# A nanobody against a GIY-YIG domain protein

## The starting design

The starting design was a nanobody of 120 residues, a single antibody domain with three binding loops (CDR1, CDR2 and CDR3), set against a GIY-YIG domain-containing protein from Alphaproteobacteria.

Target sequence: MLVFSRQPRGRNRSNLDLSQLQRRGQNFVYIIGSNDGGIWRSYVGWTIDLEARLDAHNTGKGAKSTRGRHWQLLYAEKHPTRGEAMSREWHLKRDRIFRKAVLPT

Starting nanobody: EVQLVESGGGLVQAGGSLRLSCAASGFTFSFNYTTWYRQAPGKEREWVAAILRGGNTLYADSVKGRFTISRDNSKNTVYLQMNSLKPEDTAVYYCNVVVYTGSGRISDYWGQGTQVTVSS

Here is the predicted structure of the unmutated complex.
């Protein structure tokens, strides 16, 4: 395997910098689910950091409506801009057919 | 680790059909959702279709009625059947999986992509 690292600076961590830029440029629209007694509830949101957001929901630091439950990721979409993600989130929140389709059977 | 290999792209005339495949190793499609994206030259990568864990399918409006996503669990392969192709469907097509581990890690895997070119 050949590694080509011809970066203009002495810092040999271009992957870390690019990875951080990619994460800040990524916009997720997601659906999480919680099963209580065989009954699923879902929550739709958007975020630039899906892992951190899921952890927030599961530690009571997320939305008020998600407190006190265990949540798992059911679905996520990536969108290139914040505006597209926020628009998609708005539509997904209101799409009852789509939200049912992501729930486990 | 997880590897995804797309195949089945090529050159086809408008109105024609292609079937794309996404074969996986280190990942089992039947336990998660899988998504197809596409990226035309000079454009952002856009969502095309998804197949959910239970087998339900979802499509972008631009491809509804023309594209069908499916999964063959015995071959650990996801397909995208593309019918009635149009020049605006020209793009590199990527399959994507998201792996959610028990440690709370979410990992996002892509294949190298397969080129679809639709001539008028």
């Amino acid at each position: 395997m050949l590694v080509f690292s011809r970066q203009p600076r002495g810092r040999n961590r271009s992957n870390l910098d690019l990875s951080q830029l990619q994460r800040r440029g990524q916009n997720f629209v997601y659906i999480i689910g919680s099963n209580d007694g065989g009954i699923w509830r879902s929550y739709v949101g958007w975020t630039i950091d899906l892992e951190a957001r899921l952890d927030a929901h599961n530690t009571g630091k997320g939305a008020k409506s998600t407190r006190g439950r265990h949540w798992q990721l059911l679905y996520a979409e990536k969108h290139p801009t914040r505006g597209e993600a926020m628009s998609r989130e708005w539509h997904l929140k209101r799409d009852r057919i789509f939200r049912k389709a992501v729930l486990p059977t | 680790e997880v590897q995804l290999v797309e195949s089945g792209g090529g050159l086809v005339q408008a109105g024609g059909s292609l079937r794309l495949s996404c074969a996986a190793s280190g990942f089992t499609f039947s336990f998660n959702y899988t998504t197809w994206y596409r990226q035309a030259p000079g454009k952002e990568r856009e969502w095309v279709a998804a197949i959910l864990r239970g087998g339900n399918t979802l499509y972008a409006d631009s491809v509804k009625g023309r594209f069908t996503i499916s999964r063959d669990n015995s071959k650990n392969t996801v397909y995208l059947q593309m019918n009635s192709l149009k020049p605006e469907d020209t793009a590199v097509y990527y399959c994507n999986v998201v792996v959610y581990t028990g440690s709370g890690r979410i990992s996002d895997y892509w294949g190298q992509g397969t080129q679809v070119t639709v001539s008028s």

Residues are numbered sequentially along each chain, not by an antibody scheme. Every structure and outcome here was computed, and none was measured in a laboratory.

The nanobody lay across a target strand running from Gln72 to His79. Its Tyr33, in CDR1, rested on Leu74, Tyr75 and Ala76 and hydrogen-bonded to the Ala76 backbone. The framework residues Tyr37, Glu44, Trp47 and Trp110 followed the target from Tyr75 to Pro80. On one side, Leu52 and Leu58 of CDR2 reached the target helix bearing Phe98, Ala101 and Val102. On the other, Tyr100 and Ile106 of CDR3 met the helix bearing Leu50, Glu51 and Leu54, while Asp108 formed a salt bridge with the target's Lys78.

Each variant was made from the running best, initially this design, and compared with it.

## CDR2 beside the target's Phe98

With isoleucine in place of Leu58, the nanobody was predicted to bind far worse than the starting design. The leucine had leaned against the target's Phe98, and the variant could not be placed on the target with confidence. Isoleucine is equally large and hydrophobic but branches closer to the backbone. That shape may have fitted poorly in this design, although there was no reliable structure to confirm it.

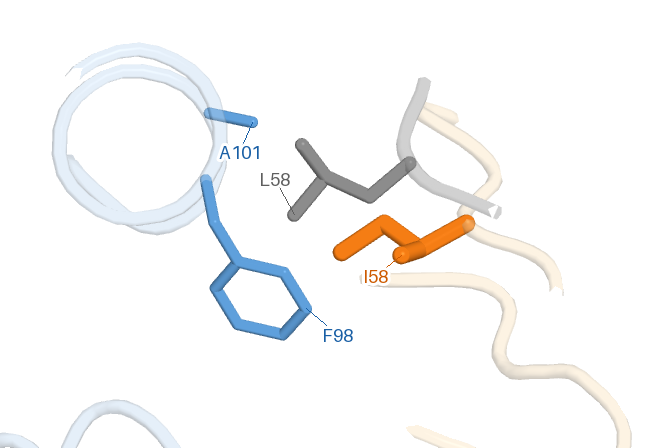
Isoleucine in place of Leu58 near the target's Phe98 and Ala101, with the old side chain gray, the new one orange and target residues blue. Only one of the repeated predictions is pictured each time, with dashes for its possible hydrogen bonds; the text follows the consensus of the predictions, so the two can differ.

## Along the CDR3 loop

The variant with serine in place of Gly102 outperformed the running best in the prediction. Neither residue made steady contact with the target, but the binder's Ile106 gained contacts with the target's Leu54 and Leu73. Serine allows fewer backbone conformations than glycine, so it may have steadied the loop and helped Ile106 settle. The change was carried forward.

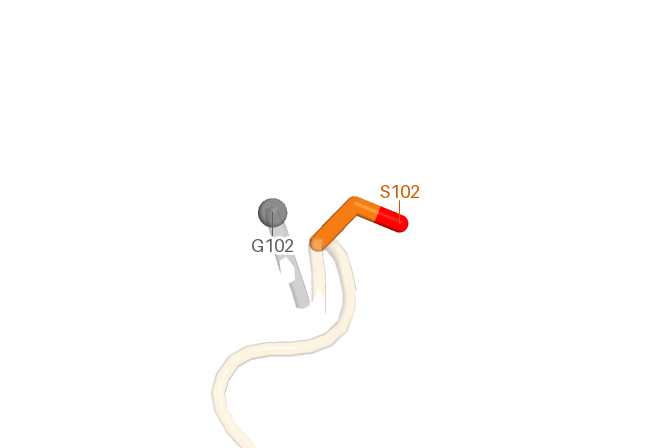
Serine in place of Gly102, with no target residue close enough to be drawn.

Tryptophan in place of Ser107 gave a seemingly stronger binder in the model. Neither side chain touched the target consistently. The nanobody shifted, and its Ile106 lost the contact with the target's Leu54, so the contacts did not explain the gain. Trp107 joined Ser102 in the running best.

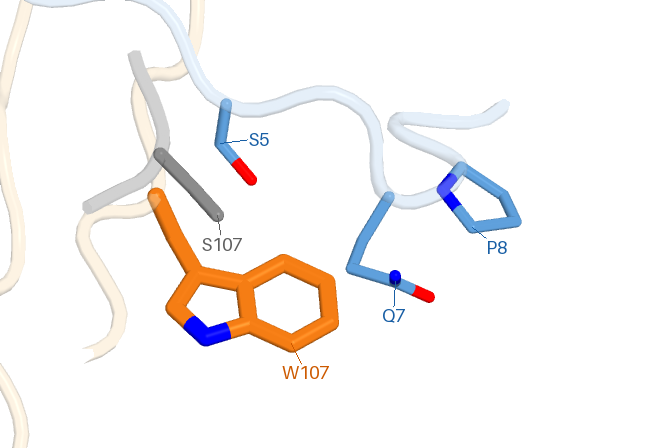
Tryptophan in place of Ser107, with the target's Ser5, Gln7 and Pro8.

With tryptophan in place of Tyr100, the complex was predicted to be looser than that of the running best. By now the tyrosine sat against the target's Leu54, Gln72 and Leu73, spanning helix and strand. Tryptophan hydrogen-bonded to the Leu73 backbone and lay along Leu73, Leu74 and Tyr75, with the nanobody in a different orientation. The larger ring apparently gave up the helix for the strand, and the new hydrogen bond did not repay the loss. Tyr100 stayed.

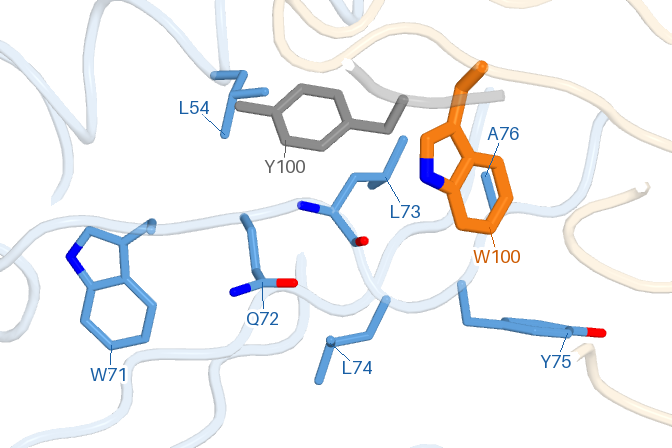
Tryptophan in place of Tyr100, with the target's Leu54 and Trp71 through Ala76.

A variant with methionine in place of Val98 and glutamate in place of Asp108 won on predicted affinity. The valine had only grazed the target's Leu73, whereas the longer, flexible methionine reached its Phe28. The aspartate had by this stage left the target's Lys78 and lay against Val3. Glutamate, one carbon longer, restored the salt bridge as the nanobody shifted. Extra reach plausibly helped at both sites, but neither change was tried alone, so the credit could not be divided. Both were kept.

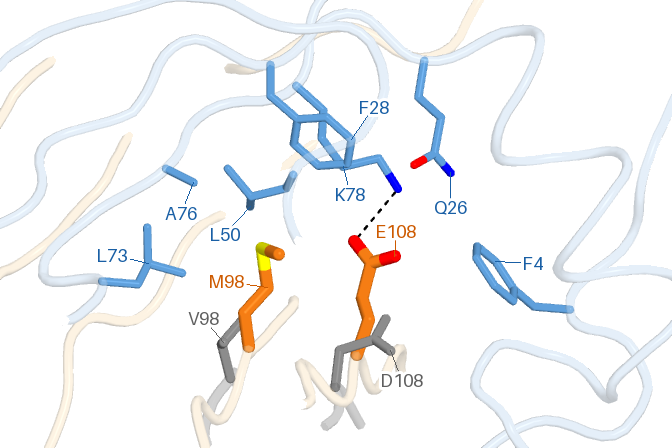
Methionine in place of Val98 and glutamate in place of Asp108, with target residues including Phe28, Leu73 and Lys78.

## CDR1 and CDR2 on the strand and helix

The variant with glutamine in place of Tyr33 was expected to bind worse than the running best. Glutamine preserved the hydrogen bond to the target's Ala76 backbone and the contact with Tyr75, but lost Leu74. As the nanobody moved, its Trp47 and Asn56 gained hydrogen bonds and its Met98 reached the target's Ala76, while its Trp47, Ala50 and Leu52 lost contact with the target's His79, Tyr75 and Phe98, respectively. The broad tyrosine ring seemed to supply packing that hydrogen bonds could not replace, and it was retained.

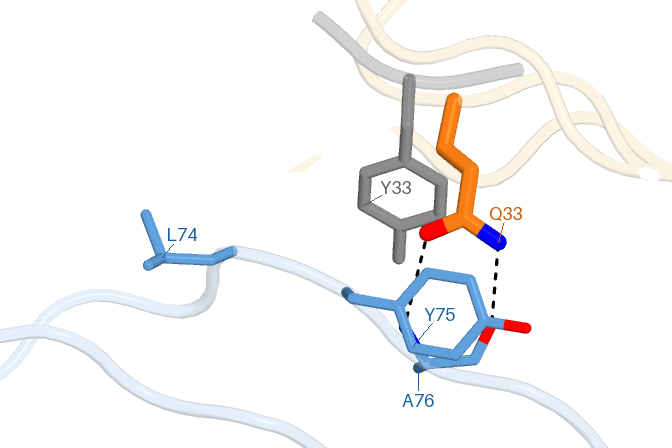
Glutamine in place of Tyr33, with the target's Leu74, Tyr75 and Ala76.

With asparagine in place of Gly54, the binder fell far short of the running best in the prediction. Glycine had made no steady contact, while asparagine touched the target's Ala101 and hydrogen-bonded to its backbone. However, the nanobody shifted, and its Arg105, over in CDR3, lost a salt bridge with the target's Glu51. A local gain may thus have displaced the binder at a greater cost elsewhere. Gly54 remained.

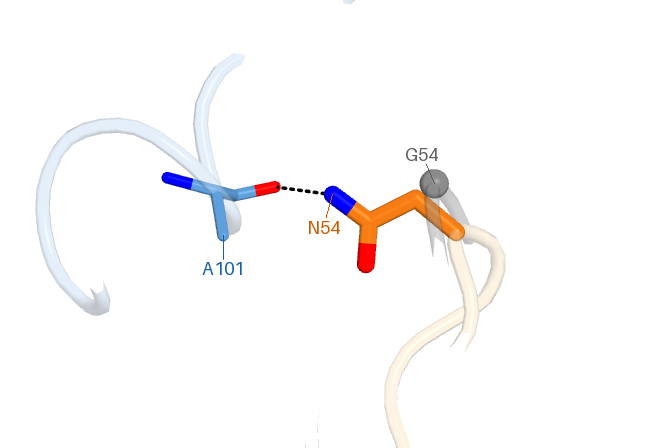
Asparagine in place of Gly54, beside the target's Ala101.

## CDR3 near the target's Glu51 and Lys78

Leucine in place of Arg105 produced what appeared, in the model, to be a much weaker binder. Arginine had paired with the target's Glu51, despite lying close to the like-charged Arg13. Leucine removed that repulsion, but it only brushed Glu51 and the nanobody shifted. The salt bridge was probably worth more than the repulsion cost, and the arginine was kept.

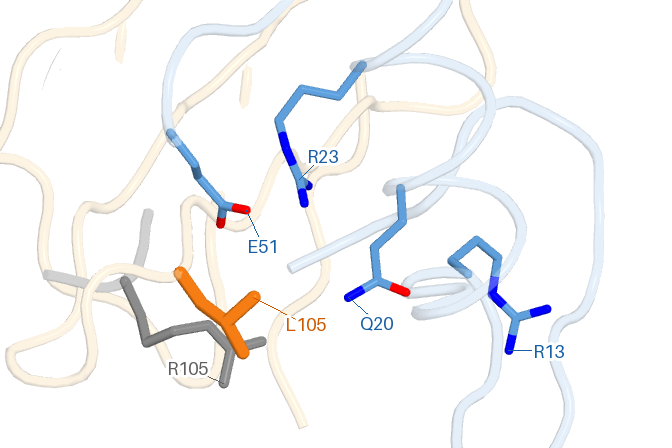
Leucine in place of Arg105, with the target's Arg13, Gln20, Arg23 and Glu51.

The complex with glycine in place of Ile106 was computed to be far looser. Isoleucine had nestled against the target's Leu50, Glu51 and Leu73, and its backbone had hydrogen-bonded to Glu51. No dependable placement emerged for the variant. Glycine retains the backbone groups, so the likely causes were the missing hydrophobic side chain and a floppier loop. The change was discarded.

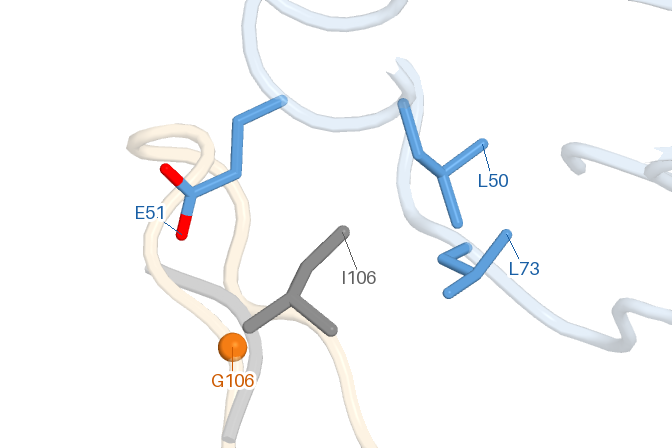
Glycine in place of Ile106, laid onto the earlier design's pose beside the target's Leu50, Glu51 and Leu73.

The variant with phenylalanine in place of Glu108 lost heavily on predicted affinity. Glutamate had formed the salt bridge with the target's Lys78, and without it the model found no convincing arrangement of the complex. A bulky, uncharged ring cannot form that ion pair and may also have crowded the site. Glu108 stayed.

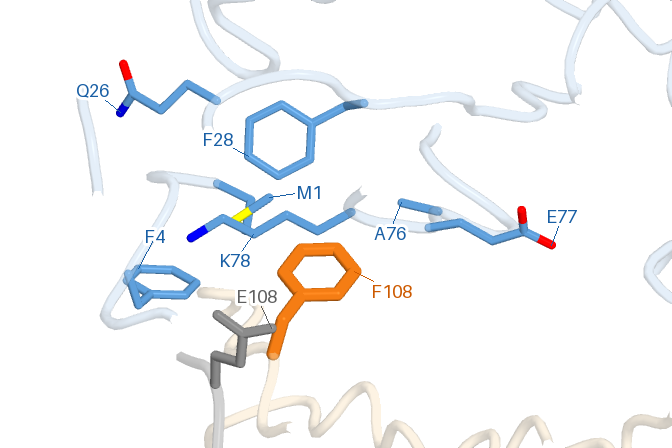
Phenylalanine in place of Glu108, with target residues including Phe4, Phe28 and Lys78.

## The flanks of CDR2 and CDR3

Isoleucine in place of Leu58, now in a design carrying Met98, Ser102, Trp107 and Glu108, was predicted to bind better than the running best. Both side chains rested on the target's Phe98, and the nanobody shifted, so no new partner at this position explained the gain. The same change had fared far worse in the starting design. The intervening changes may have seated the binder so that an earlier-branching side chain could fit. Ile58 was carried forward.

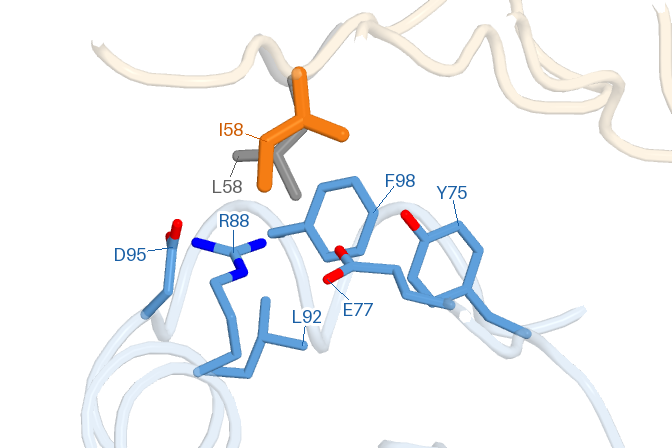
Isoleucine in place of Leu58, with target residues including Tyr75, Leu92 and Phe98.

With asparagine in place of Gly104, the binder performed about like the running best in the prediction. Glycine had skimmed the target's Glu51. After a shift, asparagine also came near Leu54, Asn58 and His70, but all these contacts were faint and apparently added little. Gly104 was left in place.

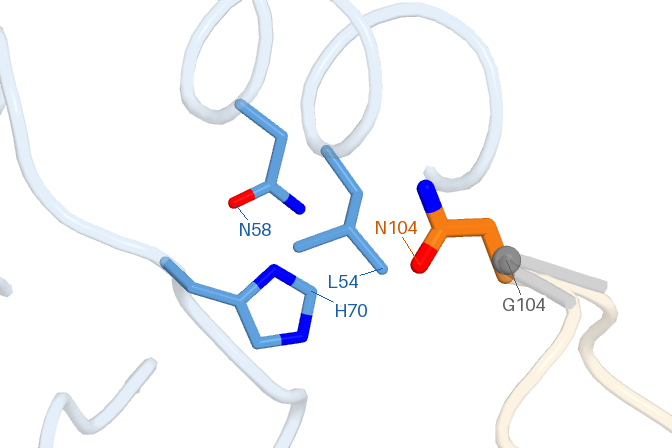
Asparagine in place of Gly104, with the target's Leu54, Asn58 and His70.

Lysine in place of Arg53 seemingly made little difference to modelled binding. Arginine had lightly touched Pro104 and Thr105 at the end of the target chain, while lysine made no steady contact and the nanobody shifted. Those marginal contacts appeared dispensable, at least when a long, positive side chain remained. The running best kept Arg53.

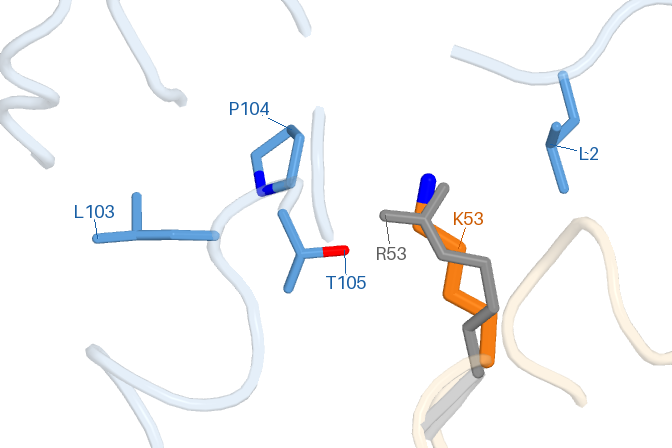
Lysine in place of Arg53, with the target's Leu2, Leu103, Pro104 and Thr105.

## The loops around the central strand

With glutamine in place of Tyr33 and asparagine in place of Gly54, the complex was predicted to be looser. Gln33 kept the tyrosine's contacts with the target's Tyr75 and Ala76 but lost Leu74. Asn54, where glycine had no steady partner, hydrogen-bonded to the backbone of the target's Ala101 and Leu103, and the nanobody took a different orientation. Each change had been unfavorable alone in an earlier design, and here too the added hydrogen bonds seemed not to make up for the disturbance. Neither was kept.

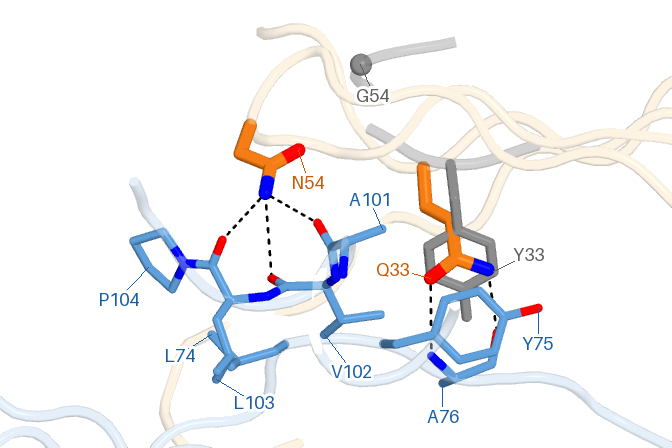
Glutamine in place of Tyr33 and asparagine in place of Gly54, with the target's Leu74 through Ala76 and Ala101 through Pro104.

A variant with serine in place of Arg53 and tryptophan in place of Tyr100 lost by a wide margin on predicted affinity. Serine gave up the arginine's light contacts with the target's Pro104 and Thr105. Tryptophan left the target's Leu54 and Gln72, lay along Leu73 through Tyr75 and hydrogen-bonded to the Leu73 backbone. The nanobody sat differently, and this variant alone could not apportion the loss. The pair was set aside.

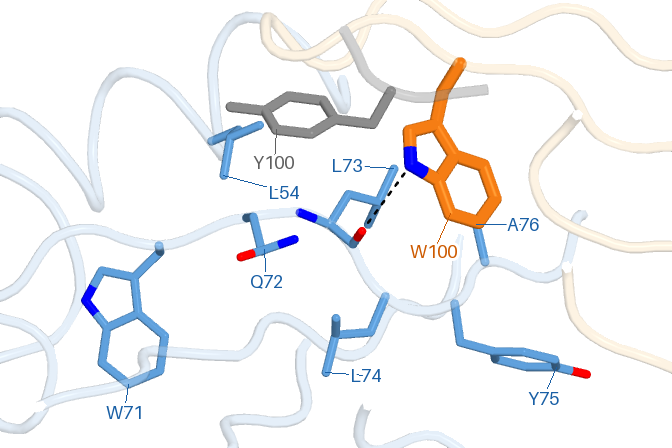
Tryptophan in place of Tyr100 in the variant that also carried Ser53, with the target's Leu54 and Trp71 through Ala76.

Tryptophan in place of Tyr100, made alone in the same running best, was predicted to bind worse. It traded the target's Leu54 and Gln72 for Leu74 and the hydrogen bond to the Leu73 backbone. The nanobody shifted, and its Met98 gained contact with the target's Ala76. Every tryptophan variant at this position had lost Leu54, suggesting that the link to the helix mattered. The drop was smaller than with Ser53 also present, so the serine probably added harm, though the contacts did not show how. Tyr100 was retained.

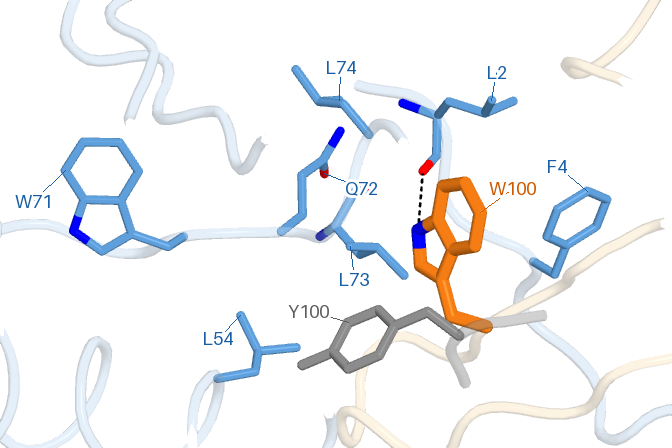
Tryptophan in place of Tyr100 alone, with target residues including Leu54, Gln72, Leu73 and Leu74.

## The resulting interface

The best design overall carried Ile58, Met98, Ser102, Trp107 and Glu108. It was predicted to bind far better than the starting design, and its interface was modelled with confidence.

Final nanobody: EVQLVESGGGLVQAGGSLRLSCAASGFTFSFNYTTWYRQAPGKEREWVAAILRGGNTIYADSVKGRFTISRDNSKNTVYLQMNSLKPEDTAVYYCNVMVYTSSGRIWEYWGQGTQVTVSS

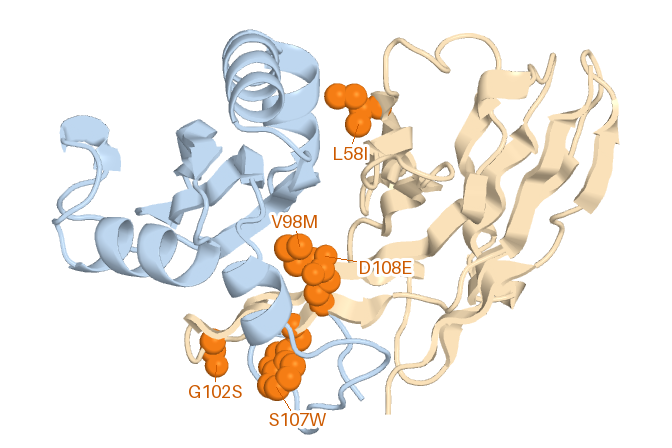
The whole final complex, with the target pale blue, the binder pale orange and the side chains that differ from the start as orange spheres.

## What this target wants from a binder

The predictions favored a binder that covered the target's central strand and held the helices on both sides. On the strand, they preferred the ring of the binder's Tyr33 to glutamine, and an acidic Glu108 opposite the target's Lys78. The binder's Tyr37, Glu44, Trp47 and Trp110 extended this surface, though they were never varied.

At the helix bearing the target's Leu50, Glu51 and Leu54, the predictions favored hydrophobic bulk at binder position 106 and tyrosine at 100. They also favored arginine over leucine at 105, although its salt bridge was not among the final design's main contacts. At the other helix, the binder's Leu52 and Ile58 covered the target's Phe98, with isoleucine preferred only after CDR3 had changed. Ser102 and Trp107 were favored without steady target contact, and Met98 was supported only together with Glu108.

The predictions argued against removing the charges at binder positions 105 and 108, stripping the side chain from 106, enlarging 100 to tryptophan or putting asparagine at 54. Lysine at 53 and asparagine at 104 were tolerated without benefit. New hydrogen bonds brought no predicted gain when they came at the expense of established packing or salt bridges.